Scientist: The target is a tyrosine-protein kinase ephrin type A/B receptor-like domain-containing protein from Rotaria.

Target sequence: MFSTALFCLLLVKLTSASLCPAGTYQTNDGTTLGAACFNCPIGTYNEYSGSSGCKRCPSGAYCPTVAAKGYFNCPAGTYQPNSGVISAEACIDCPIGTYNEYSGSSGCKKCPSGAYCPTVAAKGYFNCPAGTYQPNSGVISAEACIDCPVGTYNEYSGSSGCKKCPTGYSCIDRINRIPLPSMG

Starting minibinder sequence: DEFEEIDRRLAEATQIKDPKERRAKKIALFEEYLRLARELHRQYPGHGGIALQVELLEEEIARLRAR

The two are predicted to dock like this:
Amino acid sequence: MFSTALFCLLLVKLTSASLCPAGTYQTNDGTTLGAACFNCPIGTYNEYSGSSGCKRCPSGAYCPTVAAKGYFNCPAGTYQPNSGVISAEACIDCPIGTYNEYSGSSGCKKCPSGAYCPTVAAKGYFNCPAGTYQPNSGVISAEACIDCPVGTYNEYSGSSGCKKCPTGYSCIDRINRIPLPSMG
Amino acid sequence: DEFEEIDRRLAEATQIKDPKERRAKKIALFEEYLRLARELHRQYPGHGGIALQVELLEEEIARLRAR
Repeated sequence: MFSTALFCLLLVKLTSASLCPAGTYQTNDGTTLGAACFNCPIGTYNEYSGSSGCKRCPSGAYCPTVAAKGYFNCPAGTYQPNSGVISAEACIDCPIGTYNEYSGSSGCKKCPSGAYCPTVAAKGYFNCPAGTYQPNSGVISAEACIDCPVGTYNEYSGSSGCKKCPTGYSCIDRINRIPLPSMG
Repeated sequence: DEFEEIDRRLAEATQIKDPKERRAKKIALFEEYLRLARELHRQYPGHGGIALQVELLEEEIARLRAR
């Protein structure tokens, strides 16, 4: 006689010779349980009928229920490098200086040059404004955006550098190049 | 039974809005789950699915505590 705990945690109702359905499997471990369909443990899943086992939940995902037929992705702004993860709480917030725009990720991207990522669990980044630049990646604050040096300018946000002010122009606002007037 | 009750309580805990409270509650429930899974493993030491459940619960508790 099987224990009540085994029936509740791991077994579906015993079935005759038919394939075990998705979310379950038939073990070939040589015990008296050989005809039984077992539920996939939490942290695993099985998408196919007739399986002899279950797959670990993939990295970037979690499998919170027994007899899972699939998995849930960790949301954008989070990641999980490990397989076999059970709960959404195990999805890790991207640290400051990084971001992740996609669900189901095993890691986060460094904030790109010309930008900053000031929050945890960032789904994206903020550009340094026009007239400033940032050559380094992984930057965490707007205060790290550097004013363009004298004699240079930057008309666009998100720049890793500034342009040299061209001959015949004034770049005093560090954003625009303005034609110098001709002297009459 | 005990497993059904823990599954129900895990579903309830998922609805807790405060992340620290939710994590703490889930750790406690996974520890109860692990205790029962270990007992079942002693009864059926050759069953690979039970052994895998113990392993995954141990790993999950460690992950949640590391936060």

Every structure and binding outcome here comes from computation, with nothing measured experimentally.

What does Leu56Ile do in the binder's third helix?

Colleague: Predicted affinity decreases sharply. Leu56 lies against the target's Gly43 and Gly84, whereas the isoleucine variant has no reliable bound arrangement. Glycines let a neighbor come close to the backbone, and branching nearer the helix may spoil that fit.

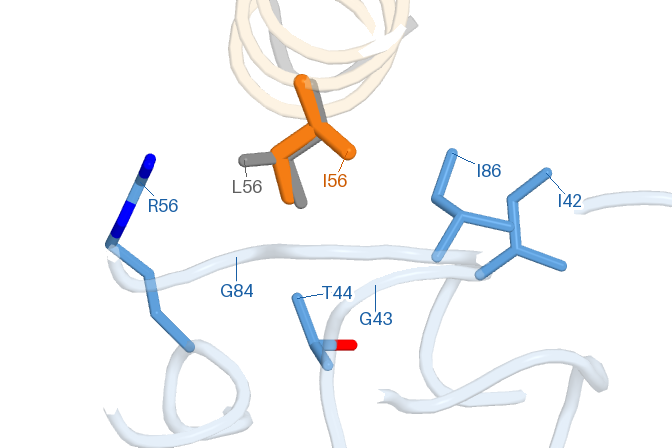
Leu56Ile is shown near target Gly43 and Gly84, with the old side chain gray, the new one orange and target residues blue. These views use one predicted model apiece and draw its polar contacts as dashes; the text counts only contacts that most of the models share.

Scientist: What about Lys26Ala and Gln43Arg in the second helix, with Tyr44His in the following loop?

Colleague: The combination is expected to reduce affinity. Alanine gives up Lys26's salt bridge to target Glu89, arginine loses a faint contact with target Ser3, and histidine still meets target Leu6. Binder Leu52 gains contact with target Pro41, while binder Ile50 leaves target Leu10. No single replacement can be blamed.

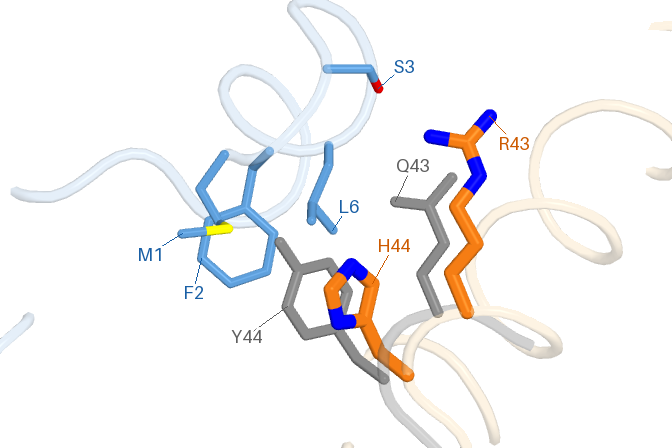
Tyr44His and Gln43Arg appear with target Phe2, Ser3 and Leu6.

Scientist: And Gly49Phe, in the third helix?

Colleague: It is predicted to be strongly deleterious. Gly49 only grazes the target's Tyr25 and Pro41, and with phenylalanine the complex cannot be modelled with confidence. There is probably too little room for a ring.

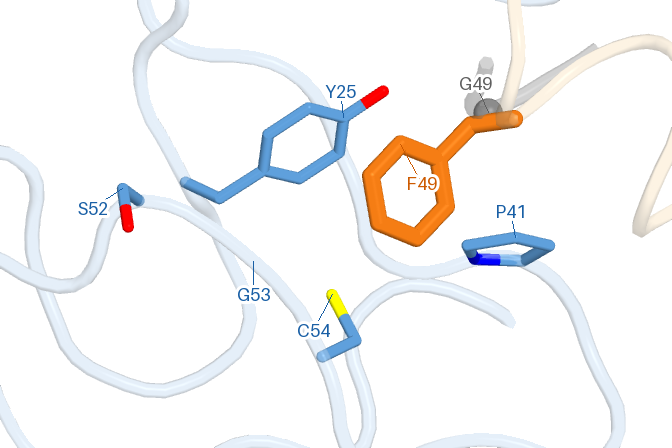
Gly49Phe is drawn beside target Tyr25 and Pro41.

Scientist: How does Asp1Thr at the N-terminus fare with Ile50Val and Leu64Ser in the third helix?

Colleague: Predicted affinity is much lower. In the parent sequence, Asp1 brushes target Thr4, Ala5 and Cys8, Ile50 touches target Leu10, and Leu64 rests on target Glu89 and Ala90. The variant has no dependable placement. Shrinking the hydrophobic side chains may cost packing, though their effects are not separated.

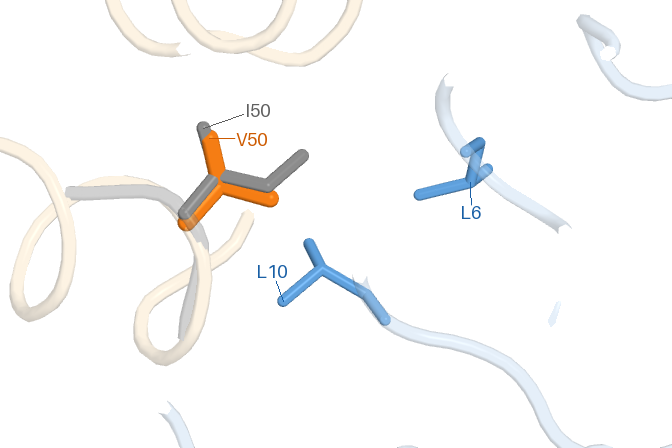
Ile50Val is shown near target Leu6 and Leu10, with the variant laid onto the earlier design's pose.

Scientist: What happens with Asp7Leu in the first helix?

Colleague: Predicted affinity increases. Asp7 has no lasting contact with the target, but leucine reaches its Val66. A hydrocarbon side chain plausibly suits that nonpolar neighbor better than a carboxylate, which prefers water. The gain comes despite binder Phe3, Leu40 and Ile50 losing contact with target Leu9, Leu6 and Leu10, respectively. This variant becomes the parent sequence.

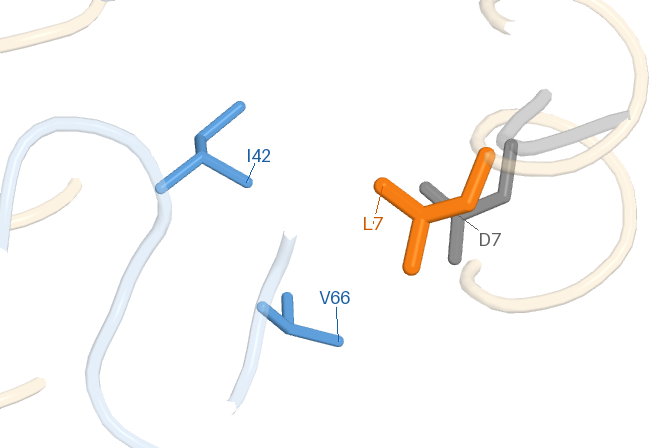
Asp7Leu appears with target Ile42 and Val66.

Scientist: What does Leu56Met give in the third helix?

Colleague: It is computed to be highly unfavorable. Leucine's fit against target Gly43 and Gly84 gives way to an uncertain binding arrangement. Methionine and isoleucine are both hydrophobic and close to leucine in size, so this site seems to select for shape.

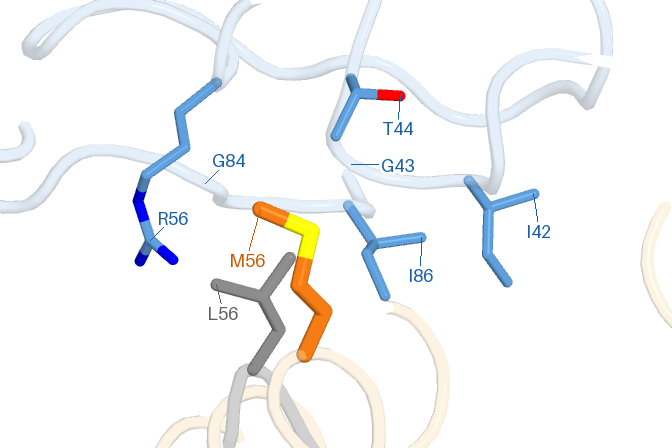
Leu56Met is drawn with target Gly43, Gly84 and Ile86.

Scientist: Take Phe30Ile in the second helix, His47Met in the next loop and Gln53Asp in the third helix.

Colleague: Together they are expected to reduce affinity greatly. In the parent sequence, Phe30 covers target Ile86 and Ser87, and His47 meets target Phe38. Gln53 lies against target Pro41 and hydrogen-bonds to the backbone of target Ile42. No trustworthy complex emerges for the variant. Aspartate is shorter and normally cannot donate a hydrogen bond, but losing either ring could also matter.

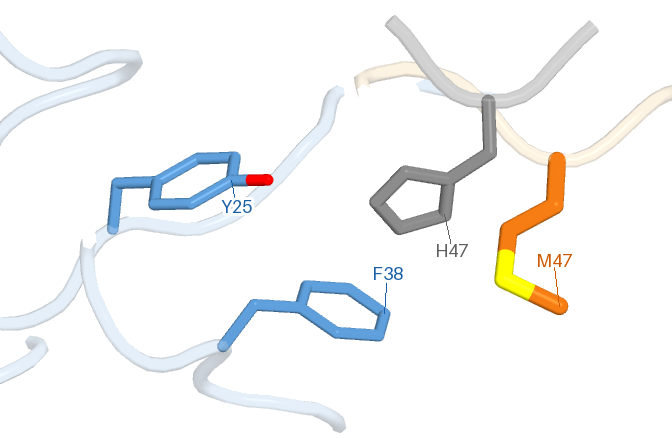
His47Met is shown near target Tyr25 and Phe38, with the variant superimposed on the earlier design's pose.

Scientist: And Arg63Ser, late in the third helix?

Colleague: That is predicted to be neutral. Arginine leans on target Val85, while serine only skims target Ala90. Binder Asp1 gains contact with target Thr4 and Cys8, and binder Phe3 with target Ala5. The long side chain appears dispensable, but the parent sequence keeps it.

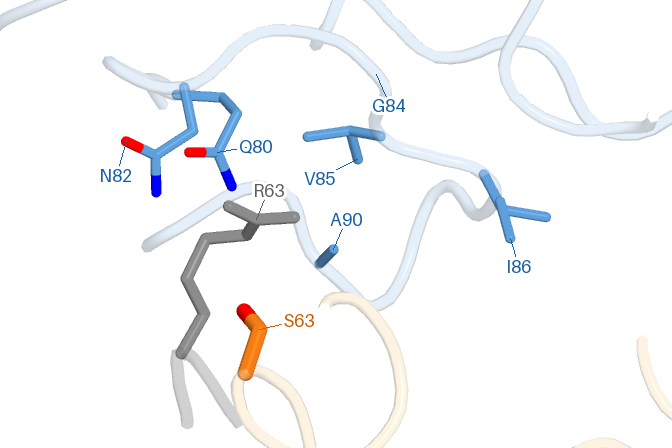
Arg63Ser appears with target Gly84, Val85 and Ala90.

Scientist: What comes of Lys26Met, Ala28Glu and Phe30Tyr, all in the second helix?

Colleague: Predicted affinity is higher. Methionine keeps lysine's packing against target Glu89 without the salt bridge, and binder Arg23 now pairs with that glutamate. Tyr30 covers target Ile86 and Ser87 as phenylalanine does, while position 28 has no persistent target contact either way. The rearrangement around Glu89 may help, but the credit cannot be assigned. All three replacements enter the parent sequence.

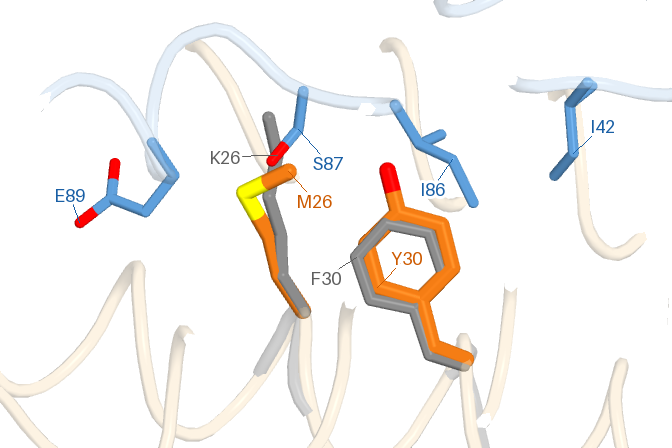
Phe30Tyr and Lys26Met are drawn with target Ile86, Ser87 and Glu89, with the old binder laid onto the new pose.

Scientist: What if that helix then takes Met26Phe?

Colleague: Predicted affinity is essentially unchanged. The ring keeps methionine's contact with target Glu89 and adds target Ser87, but binder Arg23 loses its salt bridge to Glu89. These changes may offset each other. Met26 stays.

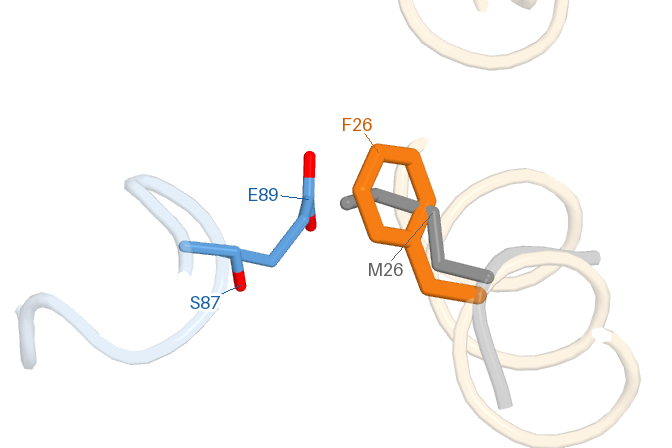
Met26Phe is shown beside target Ser87 and Glu89.

Scientist: How about Pro19Lys, early in the second helix?

Colleague: The replacement is computed to be neutral. Proline just brushes target Glu89, whereas lysine forms a salt bridge with target Asp93. An ion pair at an interface's edge often yields little because water already solvates both charges well, which may apply here. The parent sequence retains proline.

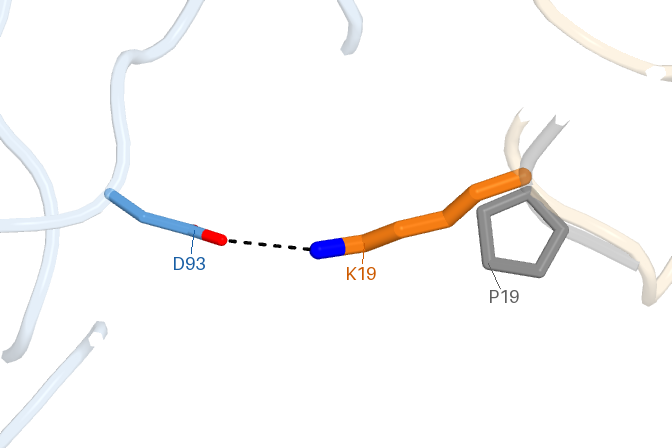
Pro19Lys appears with target Asp93.

Scientist: And Tyr30Phe, restoring the starting residue in that helix?

Colleague: It is expected to enhance affinity. Both rings sit against target Ile86 and Ser87, so the contacts do not explain the difference. Perhaps the hydroxyl is partly buried without a good partner. This suggests that the earlier gain comes from Lys26Met, Ala28Glu or both. Phe30 returns to the parent sequence.

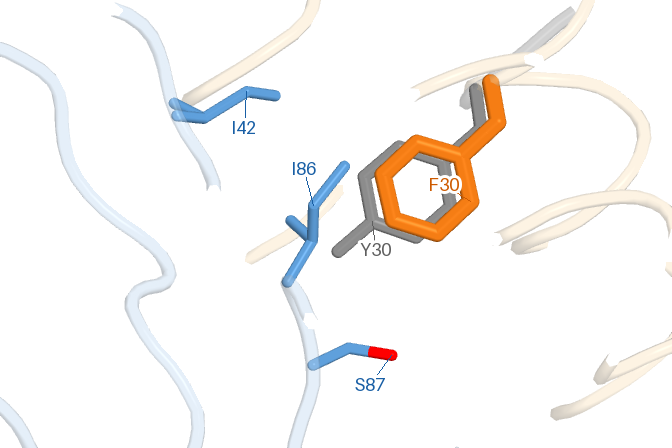
Tyr30Phe is drawn with target Ile42, Ile86 and Ser87.

Scientist: Consider Phe3Trp, Arg22Glu and Leu64Ile, one in each helix.

Colleague: Predicted affinity decreases steeply. Tryptophan keeps target Leu9 but trades Ala5 for Cys8. Glu22 puts a negative charge near target Glu89, where arginine forms a salt bridge. Ile64 loses leucine's hold on target Glu89 and Ala90, and scarcely reaches target Ser87. Binder Arg23 and Met26 also disengage from Glu89. Repulsion is a plausible contributor, although this variant does not isolate it.

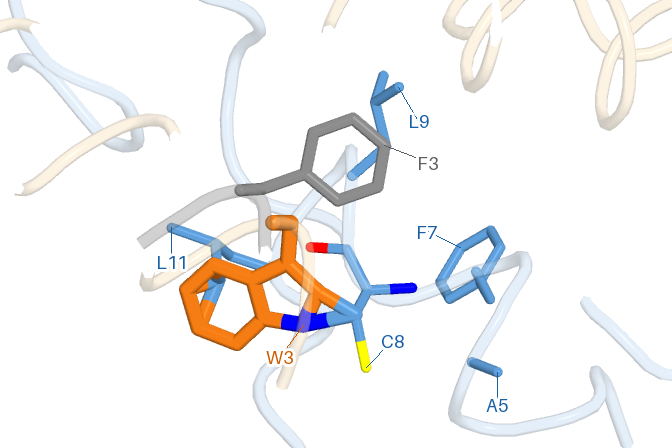
Phe3Trp is shown with target Ala5, Cys8 and Leu9.

Scientist: What does Arg22Tyr do alone in the second helix?

Colleague: It is predicted to be severely deleterious. Tyrosine still touches target Glu89 but cannot form arginine's salt bridge, and binder Met26 loses its contact there too. Together with the glutamate variant, this suggests that position 22 needs a positive charge.

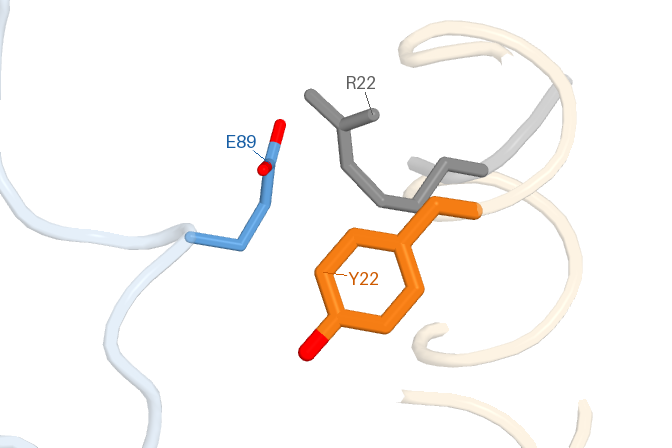
Arg22Tyr appears beside target Glu89.

Scientist: And Leu64Phe, near the end of the third helix?

Colleague: Predicted affinity is lower. Like leucine, phenylalanine contacts target Glu89 and Ala90, but binder Arg23 loses its bridge to Glu89 and binder Phe30 leaves target Ser87. The bulkier ring may shift its neighbors. The serine and isoleucine variants also fit a preference for leucine, though both carry other replacements.

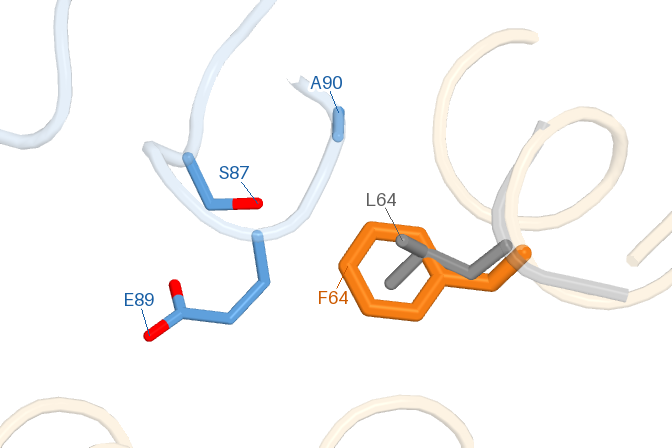
Leu64Phe is drawn with target Ser87, Glu89 and Ala90.

Scientist: What about Phe3Leu and Leu7Val in the first helix, with Arg63Lys in the third?

Colleague: The set is computed to be very unfavorable. Leu3 loses phenylalanine's contacts with target Ala5 and Leu9. Leu7 reaches both Ile42 and Val66 of the target in the parent sequence, but valine hardly meets Val66. Position 63 moves from target Val85 to Asn82. Since serine is tolerated there, the smaller first-helix side chains are the likelier cause.

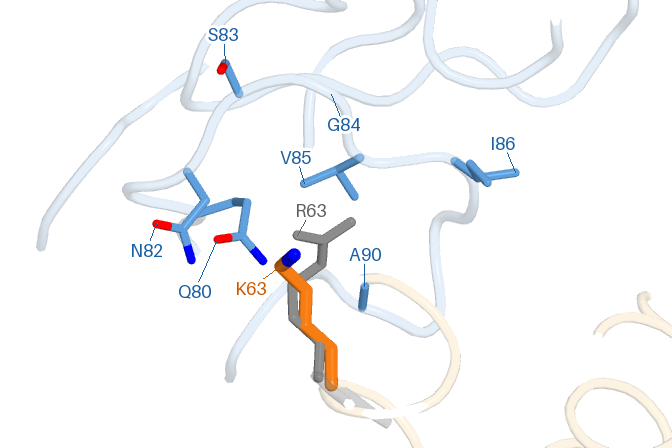
Arg63Lys is shown with target Asn82, Gly84 and Val85.

Scientist: How do Glu2Pro and Phe3Ile in the first helix fare with Tyr44Gly in the loop after the second?

Colleague: They are expected to reduce affinity. Position 2 makes no sustained target contact before or after. Ile3 loses target Ala5 and Leu9, Gly44 loses target Leu6 and Leu33, and binder Phe30 leaves target Ser87. Binder Gly49 and Arg63 gain hydrogen bonds to target Tyr25 and Gly84, and binder Leu52 meets target Pro41. These apparently fail to make up for the lost aromatic packing, though proline could also contribute.

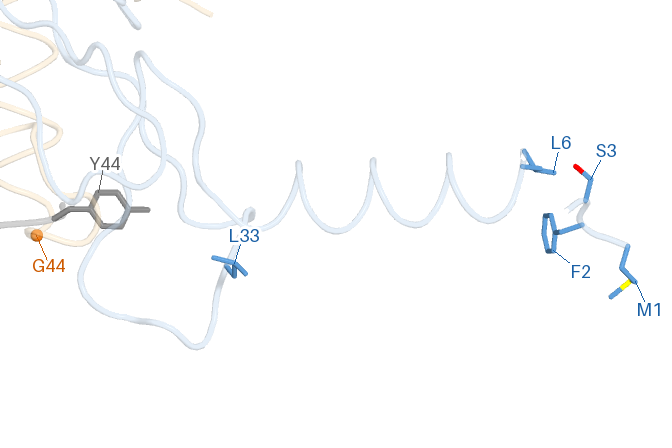
Tyr44Gly appears with target Ser3, Leu6 and Leu33.

Scientist: Which design is best overall?

Colleague: The one carrying Asp7Leu, Lys26Met and Ala28Glu, with Phe30 restored. Its predicted affinity is much higher than the starting design's, and its interface is modelled with confidence.

Final sequence: DEFEEILRRLAEATQIKDPKERRAKMIELFEEYLRLARELHRQYPGHGGIALQVELLEEEIARLRAR

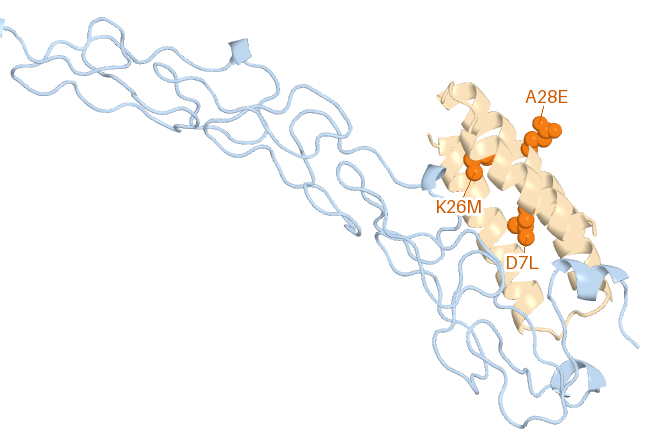
The whole final complex shows the target in pale blue and the binder in pale orange, with side chains that differ from the start as orange spheres.

Scientist: So what does this target want from a binder?

Colleague: The predictions favor closely fitted hydrophobic side chains: binder Leu56 against target Gly43 and Gly84, Leu7 against target Ile42 and Val66, Phe30 over target Ile86 and Ser87, and Leu64 by target Glu89 and Ala90. They also favor positively charged Arg22 facing Glu89, with methionine or phenylalanine alongside at binder position 26, and tiny Gly49 near target Tyr25 and Pro41. Binder Phe3 and Tyr44 seem worth keeping against the target's N-terminal helix, though they change only in combinations.

Binder Gln53 and Glu60 hydrogen-bond to the target's backbone, and Glu55 and Glu59 pair with target Arg56, but their individual worth is untested. Binder positions 19 and 63 appear more forgiving. The predictions argue against bulk at binder position 49, a hydroxyl on the ring at 30, loss of the positive charge at 22, and swapping the leucines at 56 or 64 on the strength of hydrophobicity alone.